# Editing a helical minibinder against ribosome silencing factor

A tryptophan on a β-strand stood out at the site studied on bacterial ribosome silencing factor, amid other aromatic, aliphatic and acidic side chains. The binder was a 72-residue design with two helices.

Target sequence: MEEKILKEIISEMERLKLYNILQYYSKGHSIIADYFIVSTAESLMQIEAARNKLIELMEKYFLYLKNPLEEWHDGWCLMDFGNIIVHVFLEEVRNFYNLESLFEGAGFELLTNTNKT

Starting binder sequence: NEEKEIEKEIEKLEKKAEEWAEKIVKKIEKALKKAKNPEEYEEVMSQLRKLFRFLFRWIILYFMARIRRRLQ

Folding the sequences together gives this model.
């Protein structure tokens, strides 16, 4: 079931023209979540659109945002769906923080990379 | 011993998070030394505020995960 949900998240992100979508699996070693998704948007408006659409998508599976009142700022949006954490960045913000290096250094498994076909 | 293995993995994640944060702080320190005017200075401070907001959220996620584990 999570596999289907994760595929739908990535498909919706691609439909919204988000790019460089990476999905990490923590292998049950992180108590925070099993899945972390990182993606890039071209504009602040795309980030807000993605946030709204992903909230709508996840509600269909009764997966509600755990941080619904948390505002995002300055080109970095974090959506906490409990076992699935989604990040949407502006490109320059993503490159600055390089959150991928944290996940890879911690031993998370890269399951999806939309740049590699 | 499952509980000990989980604590070991938590410590590993915390160490990697520290290393990651140190890299960001070094980038911010470099940028701060280069800032020559109020606009450049504000841009550096904006990056610092973003880092702080993320670290604060990470701490919240960590404590919530620990609470959820106790309820199992």
């Amino acid at each position: 079931m999570e596999e289907k949900i994760l595929k739908e998240i990535i498909s919706e992100m691609e439909r919204l023209k988000l790019y460089n979508i990476l999905q990490y699996y923590s292998k049950g070693h992180s108590i925070i979540a099993d899945y972390f998704i990182v993606s890039t948007a071209e504009s602040l408006m795309q980030i807000e659109a993605a946030r709204n659409k992903l909230i709508e998508l996840m509600e269909k599976y009764f997966l509600y945002l755990k941080n619904p009142l948390e505002e995002w700022h300055d080109g970095w949006c974090l959506m906490d769906f409990g076992n699935i954490i989604v990040h949407v960045f502006l490109e320059e913000v993503r490159n600055f923080y390089n959150l991928e290096s944290l996940f890879e250094g911690a031993g998370f498994e890269l399951l999806t990379n939309t740049n590699k076909t | 011993n499952e509980e000990k293995e989980i604590e070991k993995e938590i410590e590993k994640l915390e160490k990697k998070a520290e290393e990651w944060a140190e890299k960001i702080v070094k980038k911010i320190e470099k940028a701060l030394k280069k800032a020559k005017n109020p606009e450049e200075y504000e841009e550096v401070m904006s990056q610092l505020r973003k880092l702080f907001r993320f670290l604060f959220r990470w701490i919240i996620l960590y404590f919530m995960a620990r609470i959820r584990r106790r309820l199992q």

All structures and binding effects described here were computed, and none was measured in an experiment. Each trial edited the incumbent, the best design up to that point, and was compared with it. The first incumbent was the starting design, which could not be placed reliably on the target.

## Trial 1: E to L at position 9 and A to D at position 17

These helix 1 edits removed one acidic side chain and introduced another. Neither original residue had assignable contacts. The pair was predicted to impair binding and was dropped. The variant also lacked a reliable placement, so contacts could not explain the result, and neither edit could be singled out.

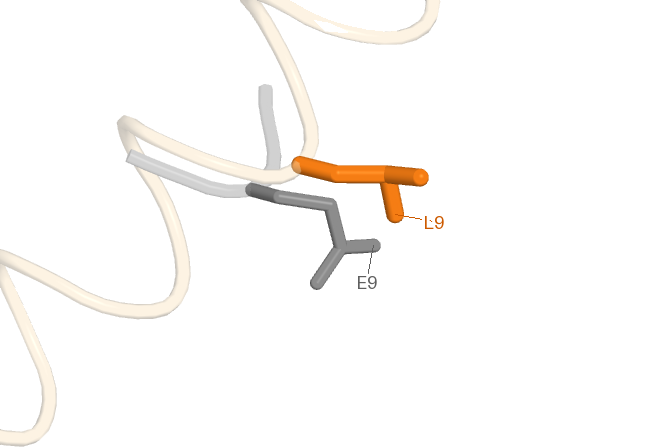
E to L at position 9, with the old binder laid onto the new pose, the old side chain gray and the new one orange; target residues, blue in close-ups, were too distant to draw. Dashes in these pictures mark polar contacts in a single prediction; some don't hold up in repeat predictions, and the text doesn't count them.

## Trial 2: W to A at position 20

The large indole of binder W20, on helix 1, was cut back to a methyl group. Its partners were unknown. The edit was predicted to be harmful, and W20 stayed. The binding mode remained uncertain, so a loss of nonpolar packing was only a plausible guess at the cause.

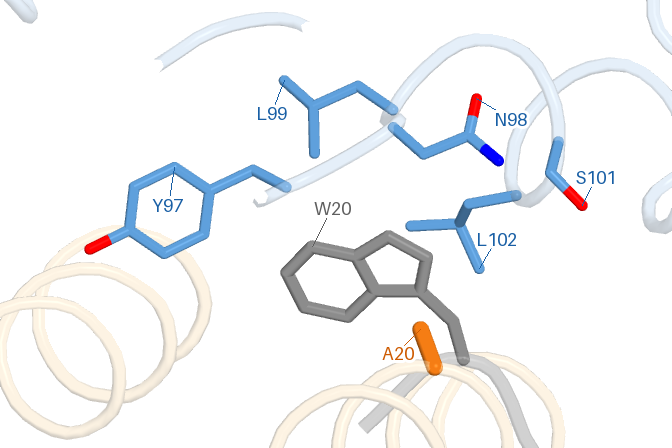
W to A at position 20, with target Y97, N98, L99, S101 and L102.

## Trial 3: R to G at position 53

Binder R53, on helix 2 and without defined contacts, lost its whole side chain. This was predicted to be harmless but brought no gain, so R53 remained. With neither design convincingly docked, the comparison said little about what arginine could do in a formed interface.

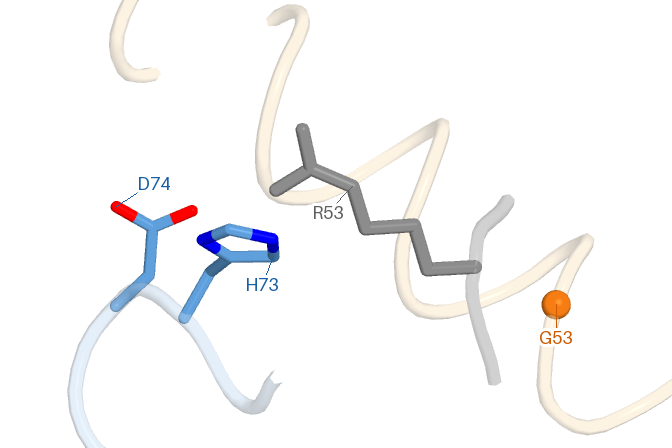
R to G at position 53, with target H73 and D74.

## Trial 4: K to S at position 50

A small, neutral serine replaced binder K50 on helix 2, whose contacts could not be assigned. The edit was predicted to improve binding greatly, and the variant became the incumbent. The binder now took up a defined pose, with S50 against target W76 and Y97. A long, charged lysine probably could not fit beside these rings, whereas serine let the helix approach.

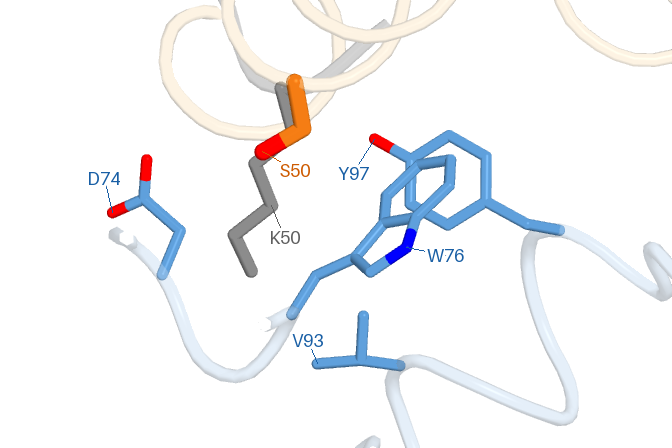
K to S at position 50, with target D74, W76, V93 and Y97.

## Trial 5: I to V at position 28

Binder I28, on helix 1, rested against target F96, and valine shortened it by one carbon. The change was predicted to be very harmful and was discarded. The variant no longer had a dependable pose. The extra carbon may have been needed to reach the target's ring or to brace the binder's helices against each other.

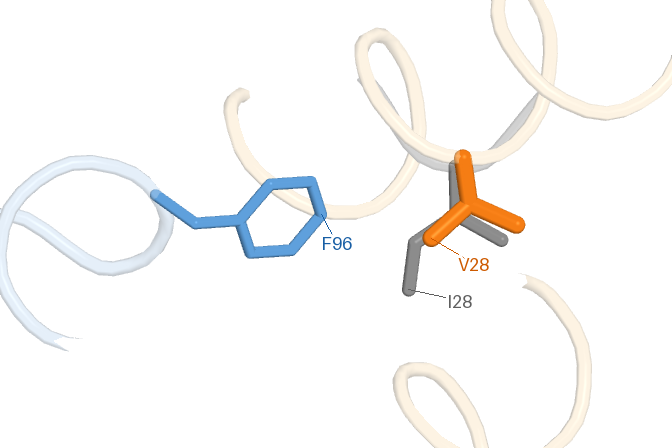
I to V at position 28, with target F96.

## Trial 6: F to N at position 54

Binder F54, on helix 2, sat among target W76, L78, H87, L99 and L102. Replacing it with asparagine was predicted to impair binding severely, so F54 stayed. The variant could not be placed with confidence. A small polar amide presumably left the ring's space unfilled and was costly to bury in this largely nonpolar pocket.

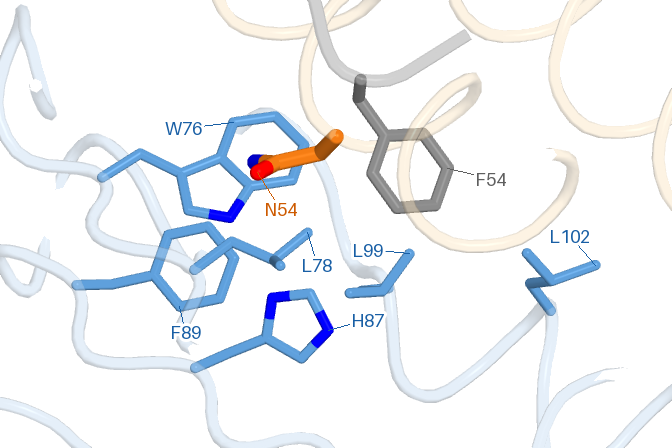
F to N at position 54, with the variant laid onto the earlier design's pose beside target W76, L78, H87, F89, L99 and L102.

## Trial 7: Q to K at position 47

Binder Q47, on helix 2, touched target F96 and made a backbone hydrogen bond to target Y97. Lysine was predicted to be helpful and was carried forward.

K47 kept both interactions. Elsewhere, binder L13 gained contact with target I31, and binder W58 with target F103 and F108. Binder S50 lost target Y97, binder F54 lost target L78, and binder R53 lost its salt bridge to target D74. The benefit may have come from this resettling of the interface, or from positive charge near target D74.

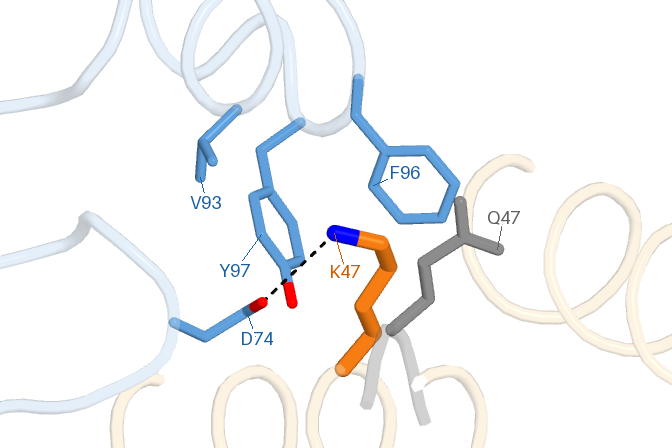
Q to K at position 47, with target D74, V93, F96 and Y97.

## Trial 8: I to Q at position 59

Binder I59, on helix 2, had no persistent contact with the target. A polar glutamine there was predicted to improve binding and joined the incumbent. Q59 found no lasting partner either, although binder Y62 now leaned on target I32. The effect was probably indirect, perhaps because glutamine suits a helix better than β-branched isoleucine does.

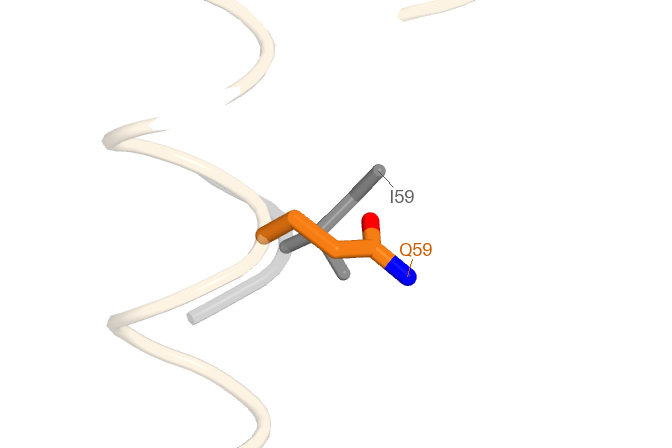
I to Q at position 59, with no target residue near enough to draw.

## Trial 9: S to Q at position 46

Binder S46, on helix 2, hydrogen-bonded to target D74. The longer glutamine was predicted to leave binding about the same and was not adopted. Q46 lay against target D74 without that bond. Binder K47 gained a salt bridge to the same aspartate, while binder E9 lost a hydrogen bond to target H29. These polar exchanges may have cancelled out.

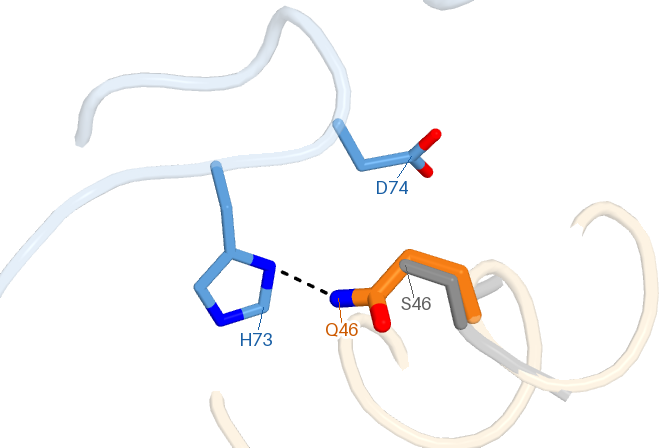
S to Q at position 46, with target H73 and D74.

## Trial 10: K to A at position 16

Binder K16, on helix 1, lay against target G105 and A106. Trimming it to alanine was predicted to be harmless, and the incumbent stood. A16 touched the same residues, suggesting that this contact needed little beyond the part of the side chain nearest the backbone.

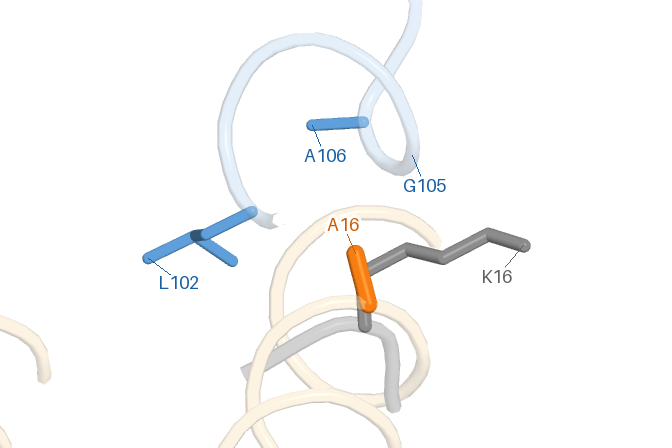
K to A at position 16, with target L102, G105 and A106.

## Trial 11: L to M at position 51

Binder L51, on helix 2, only grazed target Y97. The more flexible methionine was predicted to be neutral, and L51 was retained. M51 brushed the tyrosine just as lightly, and binder W20 lost a hydrogen bond to the backbone of target N98. Either nonpolar side chain seemed adequate at this marginal contact.

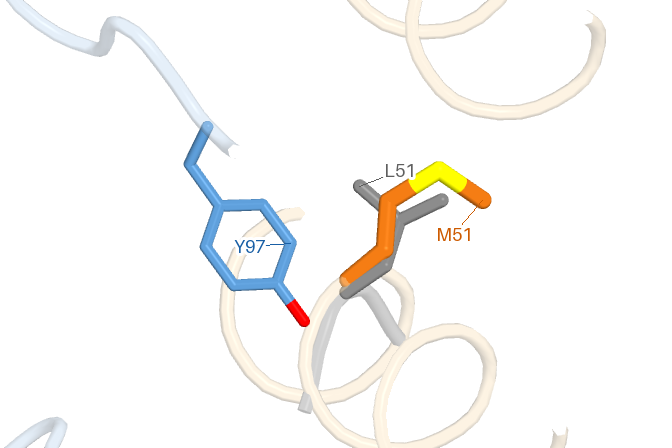
L to M at position 51, with target Y97.

## Trial 12: I to L at position 6 and K to R at position 12

On helix 1, binder I6 touched target I31, while binder K12 had no stable partner on the target. Together the edits were predicted to be helpful, and both entered the incumbent.

L6 kept the contact with target I31, and R12 hydrogen-bonded to the backbone of target A106, which binder K16 no longer touched. Arginine's long reach and hydrogen-bond donors offered a plausible explanation, but the edits were not tried separately, so the credit belonged to the pair.

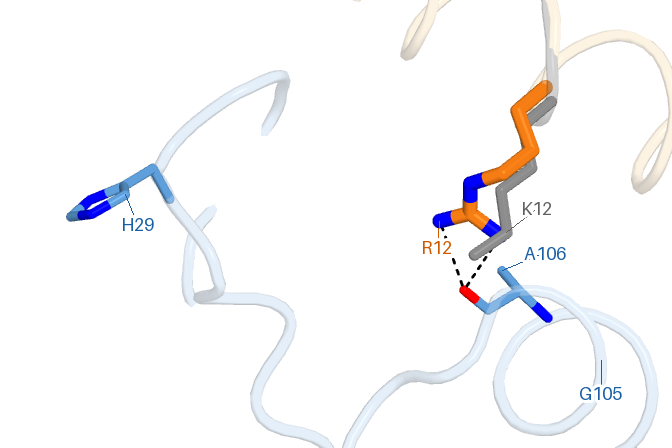
K to R at position 12, with target H29, G105 and A106.

## Trial 13: W to F at position 58

Binder W58, on helix 2, spanned target I32, F36, L102, F103 and F108. The smaller phenylalanine was predicted to impair binding and was rejected. F58 held no consistent contact with the target. Binder E9 also lost its packing against target I31, and binder R68 its hydrogen bond to that residue's backbone. This broad hydrophobic patch apparently needed the reach of the full indole.

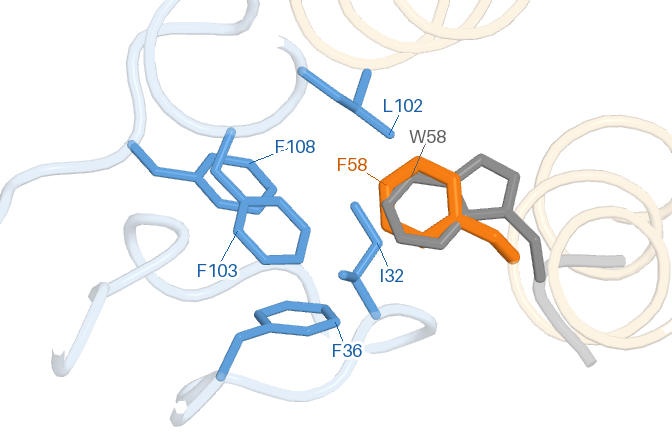
W to F at position 58, with target I32, F36, L102, F103 and F108.

## Trial 14: L to F at position 13 and F to M at position 54

Binder L13, on helix 1, touched target I32 and F108, while binder F54 sat against target W76, H87, L99 and L102. The combination was predicted to be very harmful, and neither edit was kept.

F13 met target S30, L102, A106 and F108, while M54 reached only target W76 and L78. Binder S50 traded target H73 and W76 for a hydrogen bond to D74, and binder R12 lost its bond to target A106. New packing by binder K16 and A17 did not compensate. The interface appeared to have shifted, but this trial alone could not apportion the blame.

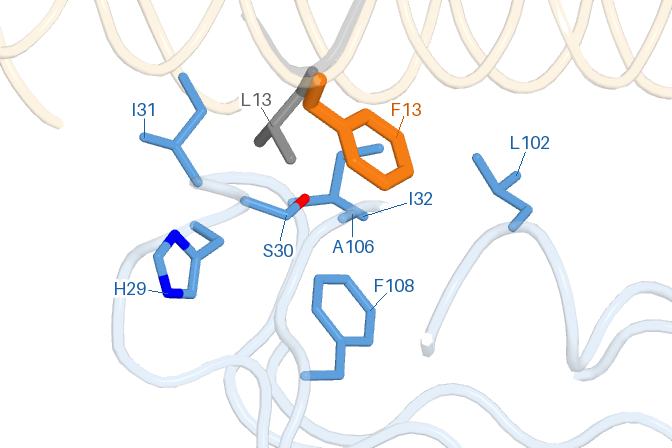
L to F at position 13, with target residues including S30, I32, L102, A106 and F108.

## Trial 15: L to R at position 61

Binder L61, on helix 2, rested on target I32 and F36. Arginine was predicted to be harmless, with no clear benefit, so L61 stayed.

R61 still touched target I32, hydrogen-bonded to the backbones of target I32 and G82, and formed a salt bridge with target D80. Binder Y62 gained target I31, but binder W58 lost target F36, and binder R68 lost its bond to target I31. The new polar contacts may only have repaid the lost interactions and the cost of removing water from a charge.

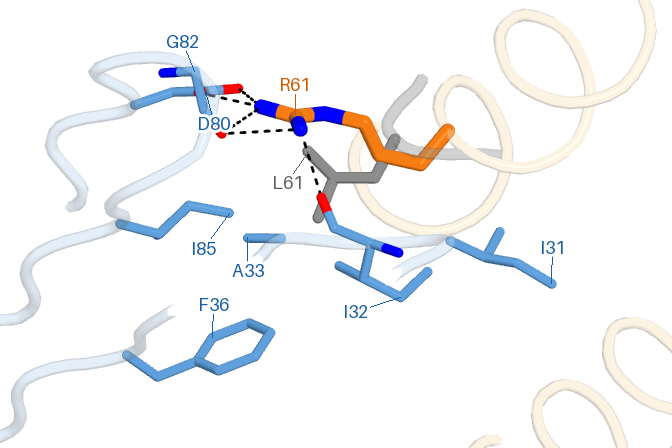
L to R at position 61, with target residues including I32, F36, D80 and G82.

## Trial 16: F to M at position 54

Binder F54, lodged among target W76, H87, L99 and L102, was now changed on its own. Methionine was predicted to impair binding sharply and was discarded. M54 kept those partners except L102. Binder L13 lost target I32, and binder S50 lost its hydrogen bond to target H73. Since both asparagine and nonpolar methionine fared badly, the pocket probably favored the bulk and flat, rigid shape of the ring.

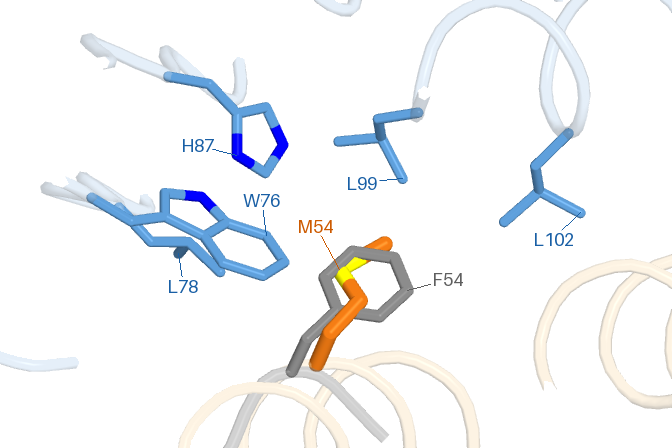
F to M at position 54, with target W76, L78, H87, L99 and L102.

## Trial 17: L to F at position 13

Binder L13, in contact with target I32 and F108, was enlarged with no accompanying edit. This was predicted to be harmful, though less so than the pair in trial 14, and L13 stayed. F13 touched target L102, A106 and F108 but left I32. Binder E9 lost target I31, and the hydrogen bonds from binder R12 and S50 to target A106 and H73 disappeared. The ring was likely too bulky to fit without displacing its neighbors.

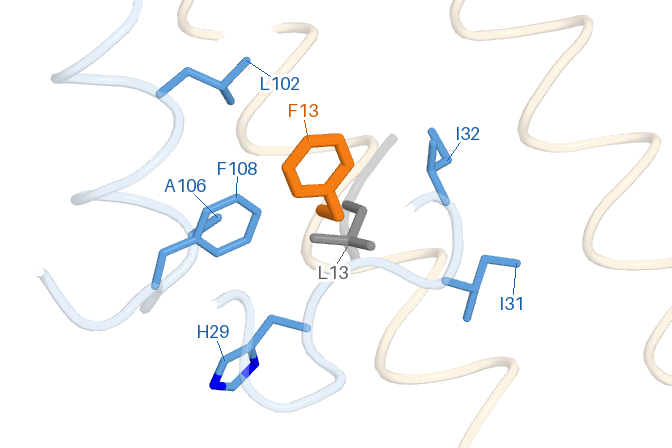
L to F at position 13, with target H29, I31, I32, L102, A106 and F108.

## The final design

The best design was the incumbent from trial 12. It carried I to L at position 6, K to R at position 12, Q to K at position 47, K to S at position 50 and I to Q at position 59. It was predicted to bind far better than the start, through a confidently modelled interface.

Final binder sequence: NEEKELEKEIERLEKKAEEWAEKIVKKIEKALKKAKNPEEYEEVMSKLRSLFRFLFRWQILYFMARIRRRLQ

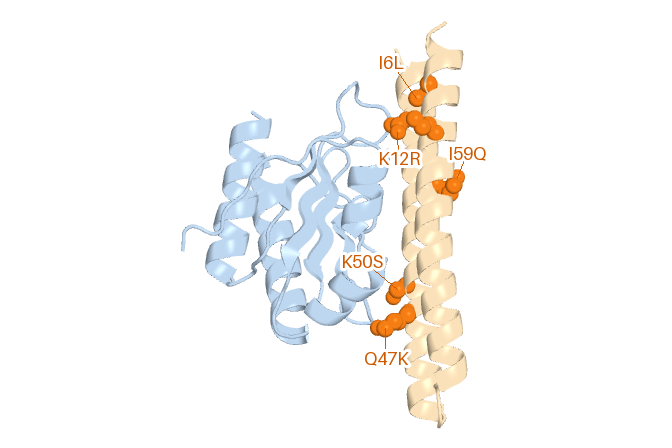
The final complex, with the target pale blue, the binder pale orange and the side chains that differ from the start as orange spheres.

## What this target wanted from a binder

The predictions favored a closely fitted hydrophobic center: binder F54 in the pocket beside target W76, binder W58 across the patch around target F103 and F108, and binder L13 next to it. They also favored isoleucine at binder position 28, against target F96, and tryptophan at position 20, which finally lay on target Y97, L99 and L102. The largest gain came from a small serine at position 50, facing target W76.

Around that center, the favored design placed binder K47 by target D74 and binder R12, introduced with L6, by the backbone of target A106, while Q59 helped without a steady contact. Binder R53 and R57 formed salt bridges to target E70, though their value in this pose was untested. Binder positions 16, 46, 51 and 61 tolerated the alternatives tried, and extra polar contacts did not guarantee a gain.

The predictions argued against lysine at binder position 50, phenylalanine at 13, and the smaller side chains tried at 20, 28, 54 and 58, even when the replacement was still hydrophobic.